Interviewer: A loop proline, with a binder tryptophan and valine resting against it, marks this site on a SnoaL-like domain-containing protein from Actinomycetes.

The target sequence is: MGLEKNAAKVIDQLWARIAAHDWAKLGELLAPELVVEWPVSAERIEGPRNFVAVNSEYPEGWSIRVLRIVPAPDGETVVSEVEVPHEELGDFRAVSFWTVRDGLVVAAREYWTSTGADPVPEWRTPYTSRVAPE

The starting minibinder, 94 residues long, is: MKLTREEAEELLRRAAEAAVEVLARVSGKSEEEVLEILREEEVEGFVEEADGKTPFFSPARVKVAEKASEETVTEWLIDVYFIALAGYLSKKKR

In silico complex, binder last:
Amino acid sequence: MGLEKNAAKVIDQLWARIAAHDWAKLGELLAPELVVEWPVSAERIEGPRNFVAVNSEYPEGWSIRVLRIVPAPDGETVVSEVEVPHEELGDFRAVSFWTVRDGLVVAAREYWTSTGADPVPEWRTPYTSRVAPE
Amino acid sequence: MKLTREEAEELLRRAAEAAVEVLARVSGKSEEEVLEILREEEVEGFVEEADGKTPFFSPARVKVAEKASEETVTEWLIDVYFIALAGYLSKKKR
Repeated sequence: MGLEKNAAKVIDQLWARIAAHDWAKLGELLAPELVVEWPVSAERIEGPRNFVAVNSEYPEGWSIRVLRIVPAPDGETVVSEVEVPHEELGDFRAVSFWTVRDGLVVAAREYWTSTGADPVPEWRTPYTSRVAPE
Repeated sequence: MKLTREEAEELLRRAAEAAVEVLARVSGKSEEEVLEILREEEVEGFVEEADGKTPFFSPARVKVAEKASEETVTEWLIDVYFIALAGYLSKKKR
């Protein structure tokens, strides 16, 4: 199995553990120097404890569907796309760029967004159509 | 300075003991109570290898311990075990 697939497997495990609320096992995947950045809100999360907490303390009502996981040829970078429906807060998606080293997550940059939150401006409507609801 | 695998495993055992002492103090639980929870959660350091005696630490954890200071490894294990303790207590409330 190539290094790309090893890193992808770590990220598969990461999302599975989050989805299962298995916080102890999520924590075991995280390197001591972990830094996660959220550019949309300009937030930075340092260390395993903080990363687990932002997930475990998020308001209940969410679930996770992994849409895809794409390993890069460098053997360290993995891109994930997930959908996170929330019963009260609406549907979210995240595209996350993970750095995996030696089987541990050492860094990420995550782009979180709400589906349907952006207005559709009139100027481009002649060139677009609507995505069918799933 | 890189440690041998055996030295890194010994460092991890010392760091795990230190982490349990810290967690007992901050949680108000005895060390025995903390140990029982960590064993129930099956965390690294409190699950044995096939020999039934040697504490298990994953290759990834050993590799970091080969290169990091004992202080860094101890703080890391405090985080890992704190997460497990918090997760255990959360499950009991649900």

How do they meet?

Designer: Every structure and outcome here is computed rather than measured. That proline is target P32. From binder helix 4, W76 lies against target A31, P32 and L104, while D79, F82 and I83 gather around target R49. From helix 3, A60, K63 and V64 meet target L104, D102 and P32, respectively. A binder loop makes backbone hydrogen bonds to target K25 and E28.

Interviewer: We compare each trial with the parent, the best binder so far. What do the substitutions R61F and F82Y do?

Designer: They are strongly favored by the calculation and carry forward into a new parent. In helix 3, R61 hydrogen-bonds to the backbone of target E28, whereas F61 lies against that residue. In helix 4, Y82 keeps the contact F82 has with target R49. An aromatic face may cover the surface at E28 better than a flexible, charged arginine, but neither substitution is tested alone.

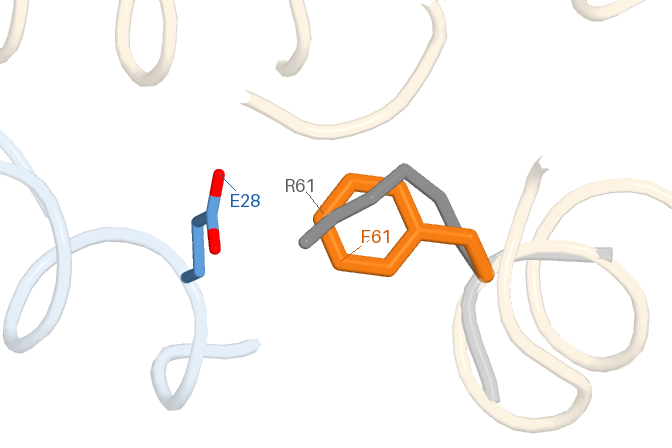
R61F beside target E28, with the old side chain gray, the new one orange and target residues blue. The close-ups each come from a single predicted structure, whose polar contacts are dashed; the text goes by what most predictions agree on, which may be fewer bonds.

Interviewer: What about A60H with Y82Q?

Designer: That pair is predicted to be very harmful. A60 touches target L104, while histidine also reaches D102 and G103 and hydrogen-bonds to the D102 backbone. Q82 still meets target R49. The added contacts don't explain the decline; perhaps histidine crowds the loop, or glutamine covers the arginine less well than a ring.

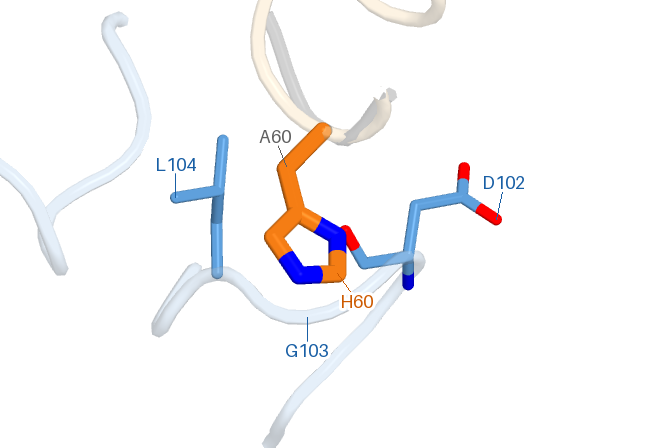
A60H with target D102, G103 and L104.

Interviewer: And V43Y with A84V?

Designer: They are predicted to destabilize the complex greatly. V43 in the binder loop only grazes target E28, as A84 in helix 4 does target A24. The variant has no reliable placement on the target. Both side chains grow, so I suspect light contact need not mean spare room.

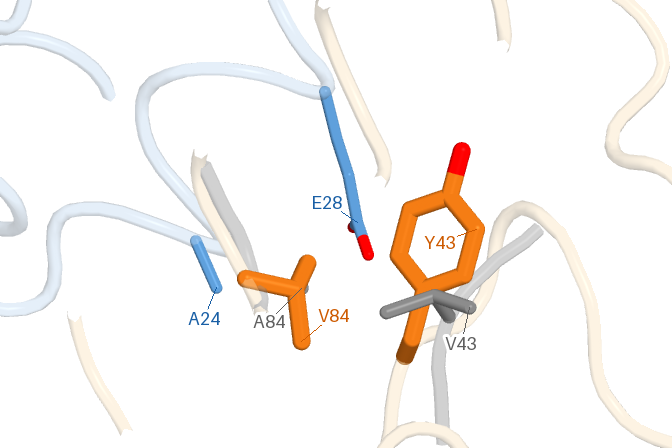
V43Y and A84V near target A24 and E28.

Interviewer: How do F61W and D79L fare?

Designer: The calculation strongly disfavors them. In the parent, F61 covers target E28 and D79 lies against target R49, but the variant's binding mode is uncertain. Tryptophan may be too bulky, or leucine may be a poor replacement for a negative charge beside arginine.

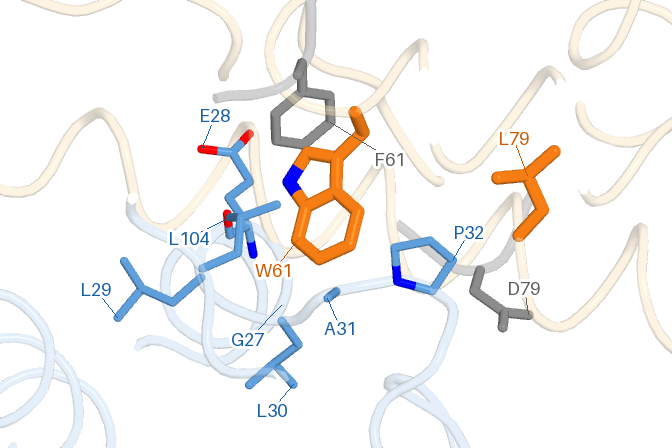
F61W and D79L laid onto the parent's pose, with target G27 through P32 and L104.

Interviewer: Suppose the binder takes K63H and W76I?

Designer: The predicted effect is severely damaging. K63 forms a salt bridge with target D102, and W76 adds a hydrogen bond to the target L30 backbone to its nonpolar contacts. No dependable arrangement emerges for the variant. Isoleucine has neither tryptophan's broad ring nor its NH donor, which could contribute.

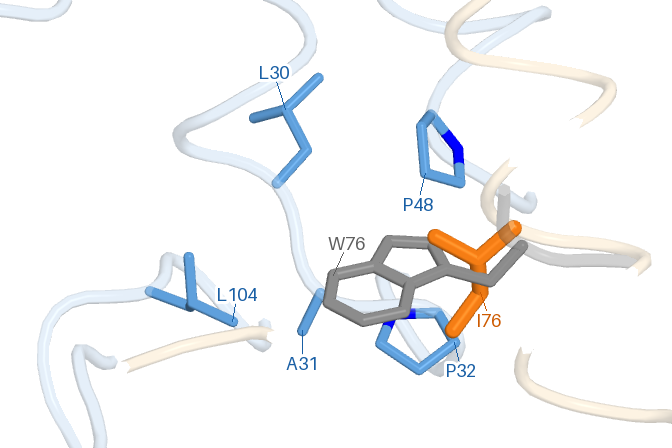
W76I on the parent's pose, with target L30, A31, P32 and L104.

Interviewer: What comes of D79R and Y82P?

Designer: Together they are predicted to be highly harmful. Both original residues touch target R49, and where their replacements sit is unresolved. Arginine would bring like charges together, and proline, lacking a backbone NH, may disrupt helix 4.

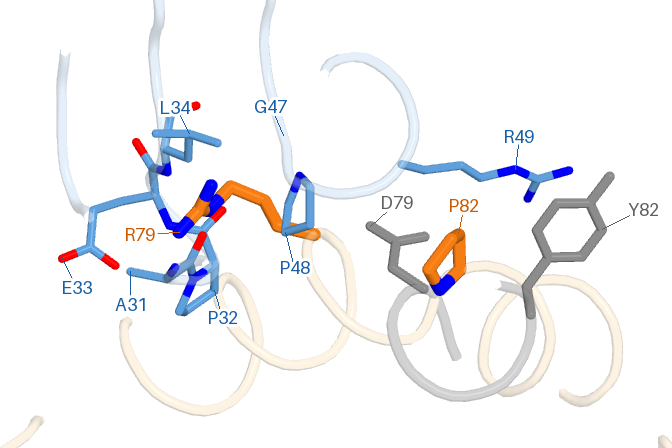
D79R and Y82P overlaid on the parent's pose, near target P32, P48 and R49.

Interviewer: How does the trial with E44Q and W76H turn out?

Designer: It is heavily disfavored by the calculation. In the binder loop, Q44 keeps the backbone hydrogen bond to target E28 and removes a like-charge pairing. H76 still bonds to the target L30 backbone and touches P32, but loses A31 and L104. Binder V64 also loses P32. I infer that keeping the hydrogen bonds cannot make up for reduced nonpolar coverage.

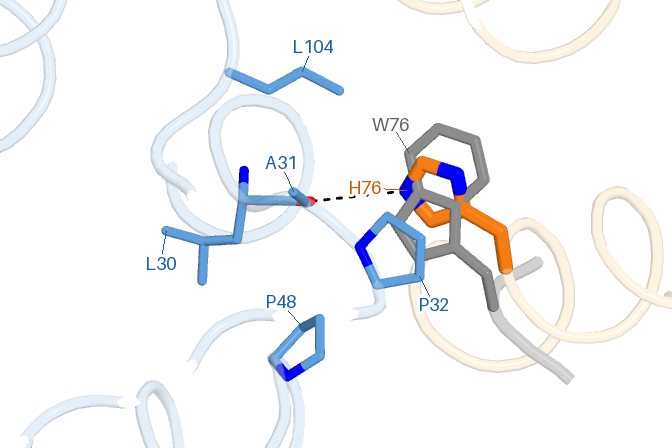
W76H with target L30, A31, P32 and L104.

Interviewer: Take W76Q, I78R and I83P together.

Designer: These helix 4 substitutions are predicted to destabilize the complex severely. I78 has no consistent target contact, but W76 covers the patch around target P32, and I83 meets target W23, P48, R49 and V52. The variant cannot be placed with confidence, possibly because both patches lose hydrophobic partners while proline distorts the helix.

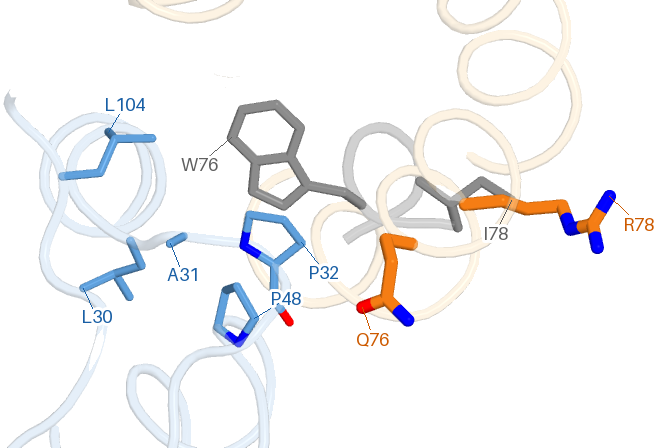
W76Q and I78R laid onto the parent's pose, near target L30, P32 and L104.

Interviewer: What happens with V64N and D79P?

Designer: They are predicted to be very damaging. The parent sets V64 against target P32 and D79 against target R49; the variant's contacts are uncertain. Polar asparagine may suit the target's proline ring less well than valine, while D79P removes a charge and could kink helix 4.

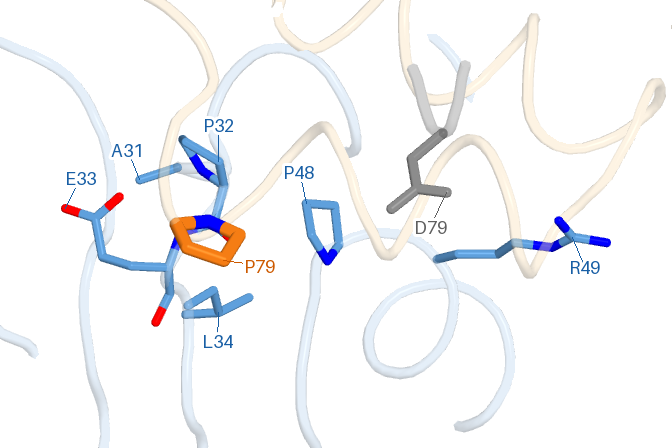
D79P on the parent's pose, with target P32, P48 and R49.

Interviewer: And A60L with K63E?

Designer: The calculation disfavors them by a wide margin. A60 normally meets target L104 and K63 pairs with target D102, but this variant finds no convincing position. Leucine may overfill alanine's space, and glutamate could repel D102.

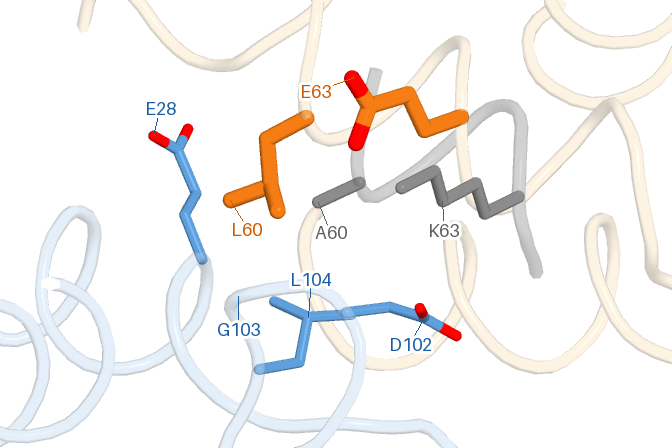
A60L and K63E with target E28, D102, G103 and L104.

Interviewer: What is the prediction for E44Y, A60Q and I83V?

Designer: A strongly harmful effect is predicted. The original residues contact target E28, target L104 and the patch around target W23, respectively, and the new contacts cannot be assigned. Valine is one carbon shorter than isoleucine and may fill that patch less well, though added bulk at binder 44 or 60 could matter as much.

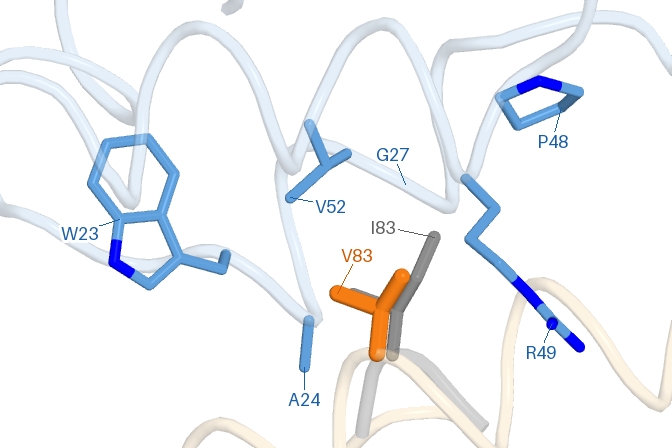
I83V with target W23, P48, R49 and V52.

Interviewer: How about E42D, K63Q and W76Y?

Designer: The set is predicted to destabilize the complex substantially. In the binder loop, D42 keeps the backbone hydrogen bond to target K25 and gains a salt bridge with it. Q63 touches target D102 without lysine's salt bridge. Y76 retains the target L30 bond and P32 contact but gives up A31 and L104. Histidine shows the same pattern, suggesting that a single ring spans too little of this surface.

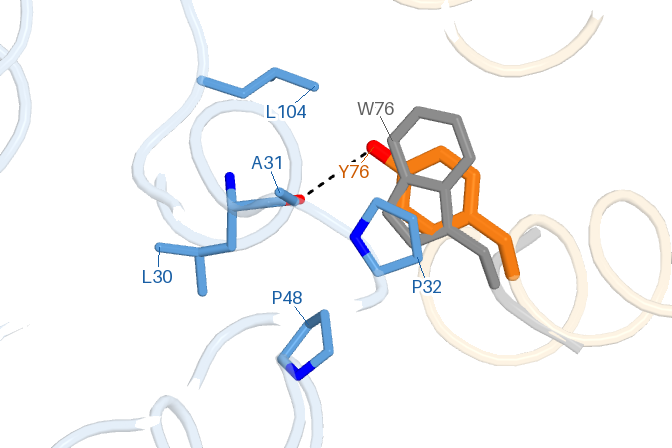
W76Y beside target L30, A31, P32 and L104.

Interviewer: Where do E41K, W76M and V80R lead?

Designer: To a design strongly disfavored by the calculation. E41 in helix 2 skims target A24 and K25, and V80 in helix 4 skims target G27 and E28. The variant has no trustworthy pose. Lysine may repel K25, arginine may crowd G27, and methionine cannot donate W76's hydrogen bond.

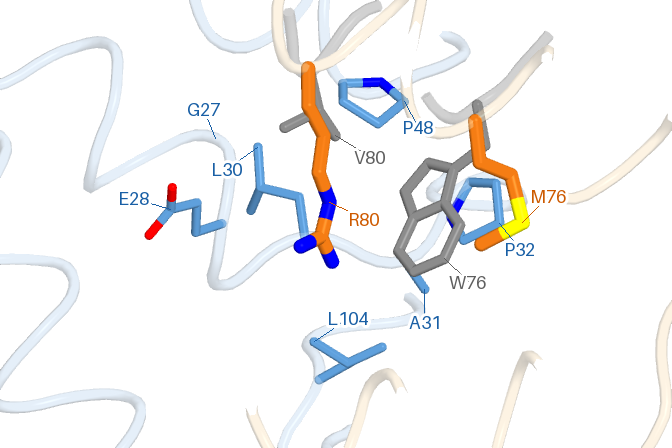
W76M and V80R with target G27, E28, L30, P32 and L104.

Interviewer: And if W76M comes with E41Q and D79E?

Designer: That combination is predicted to be highly damaging, and its placement is unclear. E41 has little target contact to lose, whereas W76 and D79 engage target P32 and R49. Glutamate preserves the charge at binder 79 but changes its reach. Losing tryptophan is a plausible cause shared with the previous trial, though it is not isolated.

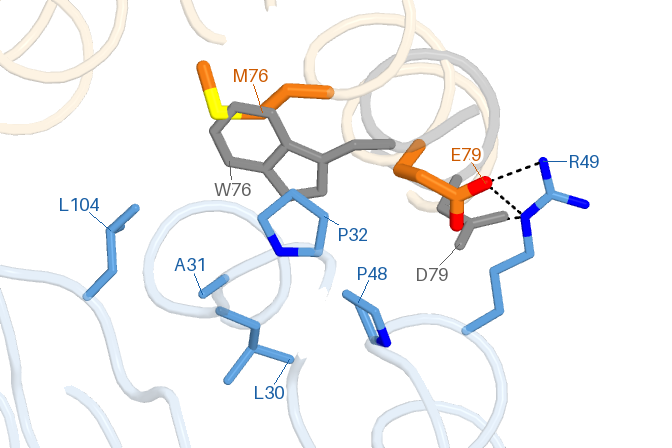
W76M and D79E near target L30, P32, R49 and L104.

Interviewer: What do W76R and I83N give?

Designer: They are predicted to destabilize the complex sharply. The parent's hydrophobic side chains lie against target P32 and W23, respectively, and no clear binding mode survives their replacement. Charged and polar groups are costly to take out of water, and these patches probably offer little in return.

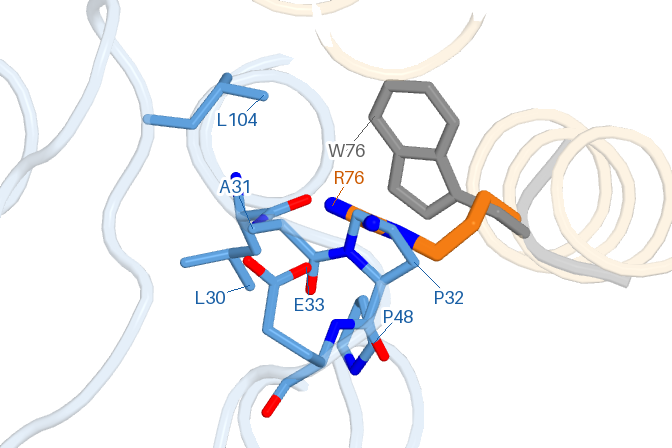
W76R overlaid on the parent's pose, with target L30, P32, E33 and L104.

Interviewer: Consider V64P with T72V.

Designer: The pair is predicted to be very harmful. In the parent, V64 in helix 3 and T72 in helix 4 both touch target P32. The variant's geometry is unsettled. Proline may deform helix 3, although the loss of threonine's hydroxyl could also count.

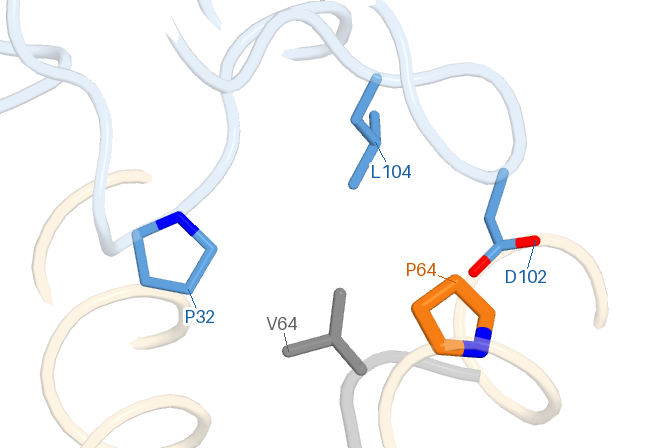
V64P laid onto the parent's pose, with target P32, D102 and L104.

Interviewer: What about E44A, D79R and R94K?

Designer: They are heavily disfavored by the calculation, with no reliable model of the new contacts. Binder R94, at the chain's end, pairs with target E60 in the starting design but has no lasting contact in the parent. E44 lies against target E28, which alanine may cover less well. Repulsion between binder R79 and target R49 is another candidate.

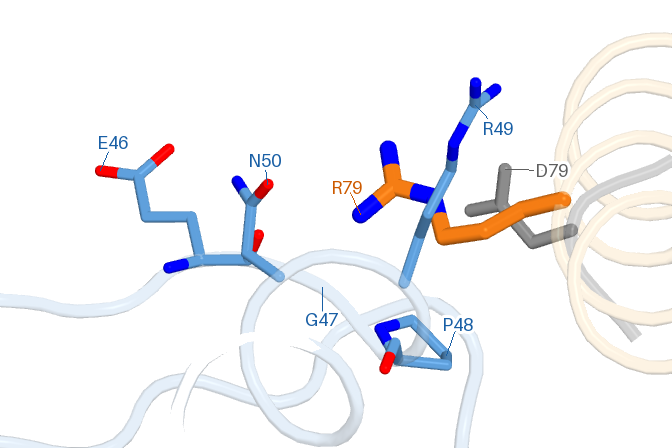
D79R on the parent's pose, with target E46 through N50.

Interviewer: And A18R, K63N and V80L?

Designer: These are predicted to be advantageous, and the variant becomes the parent. Position 18 in helix 1 has no consistent target contact before or after. N63 gives up the salt bridge and only brushes target D102. L80 rests on target G27, which valine hardly reaches, while binder I83 loses target P48 and R49. Glycine has no side chain, so leucine may fill the hollow it leaves, but the gain belongs to the three substitutions together.

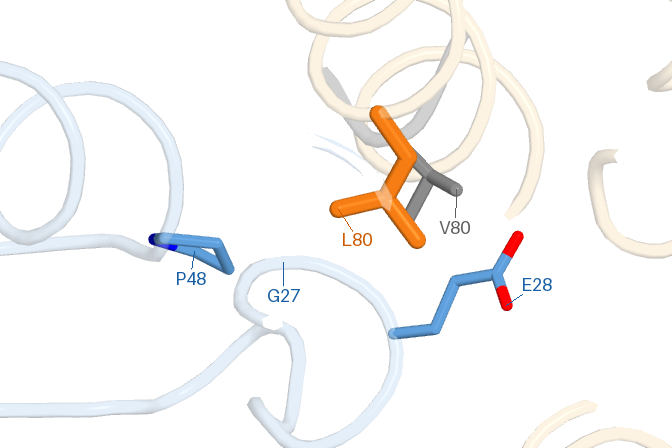
V80L with target G27, E28 and P48.

Interviewer: Which design is best overall?

Designer: That one, which the calculation strongly favors over the start. It carries A18R, R61F, K63N, V80L and F82Y. In its confidently predicted interface, binder K67 forms a salt bridge with target D102, and binder D79 forms one with target R49.

Its sequence is: MKLTREEAEELLRRAAERAVEVLARVSGKSEEEVLEILREEEVEGFVEEADGKTPFFSPAFVNVAEKASEETVTEWLIDLYYIALAGYLSKKKR

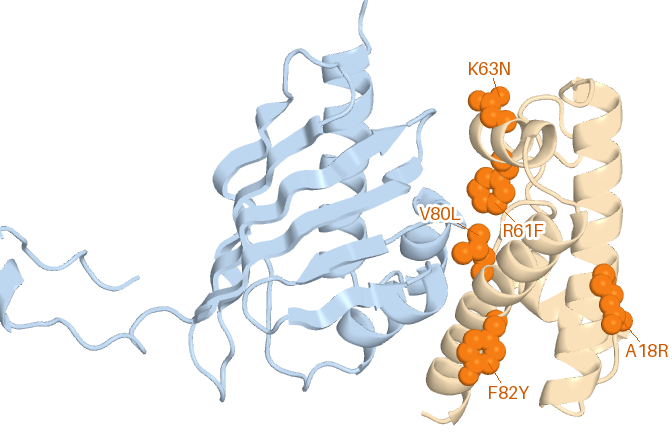
The whole final complex, with the target pale blue, the binder pale orange and side chains that differ from the start as orange spheres.

Interviewer: So what does this target want from a binder?

Designer: Every trial combines substitutions, so preferences at single positions are inferences. The predictions favor tryptophan at binder 76, spanning target A31, P32 and L104 while bonding to the L30 backbone. Along helix 4, they favor aspartate at 79 and an aromatic ring at 82 beside target R49, leucine at 80 over target G27, and isoleucine at 83 against target W23 and V52.

In helix 3, they favor a small alanine at 60 against target L104, phenylalanine at 61 on target E28, and valine at 64 on target P32. Binder loop positions 42 and 44 supply backbone hydrogen bonds to target K25 and E28. Lysine at binder 63 is dispensable, at least when K67 pairs with target D102.

The predictions disfavor designs with a smaller or more polar residue at binder 76 or 83, extra bulk at 60, proline in the contacting helices, or like charges facing target R49 or D102. They also suggest that an extra hydrogen bond or salt bridge is no substitute for nonpolar side chains that fit.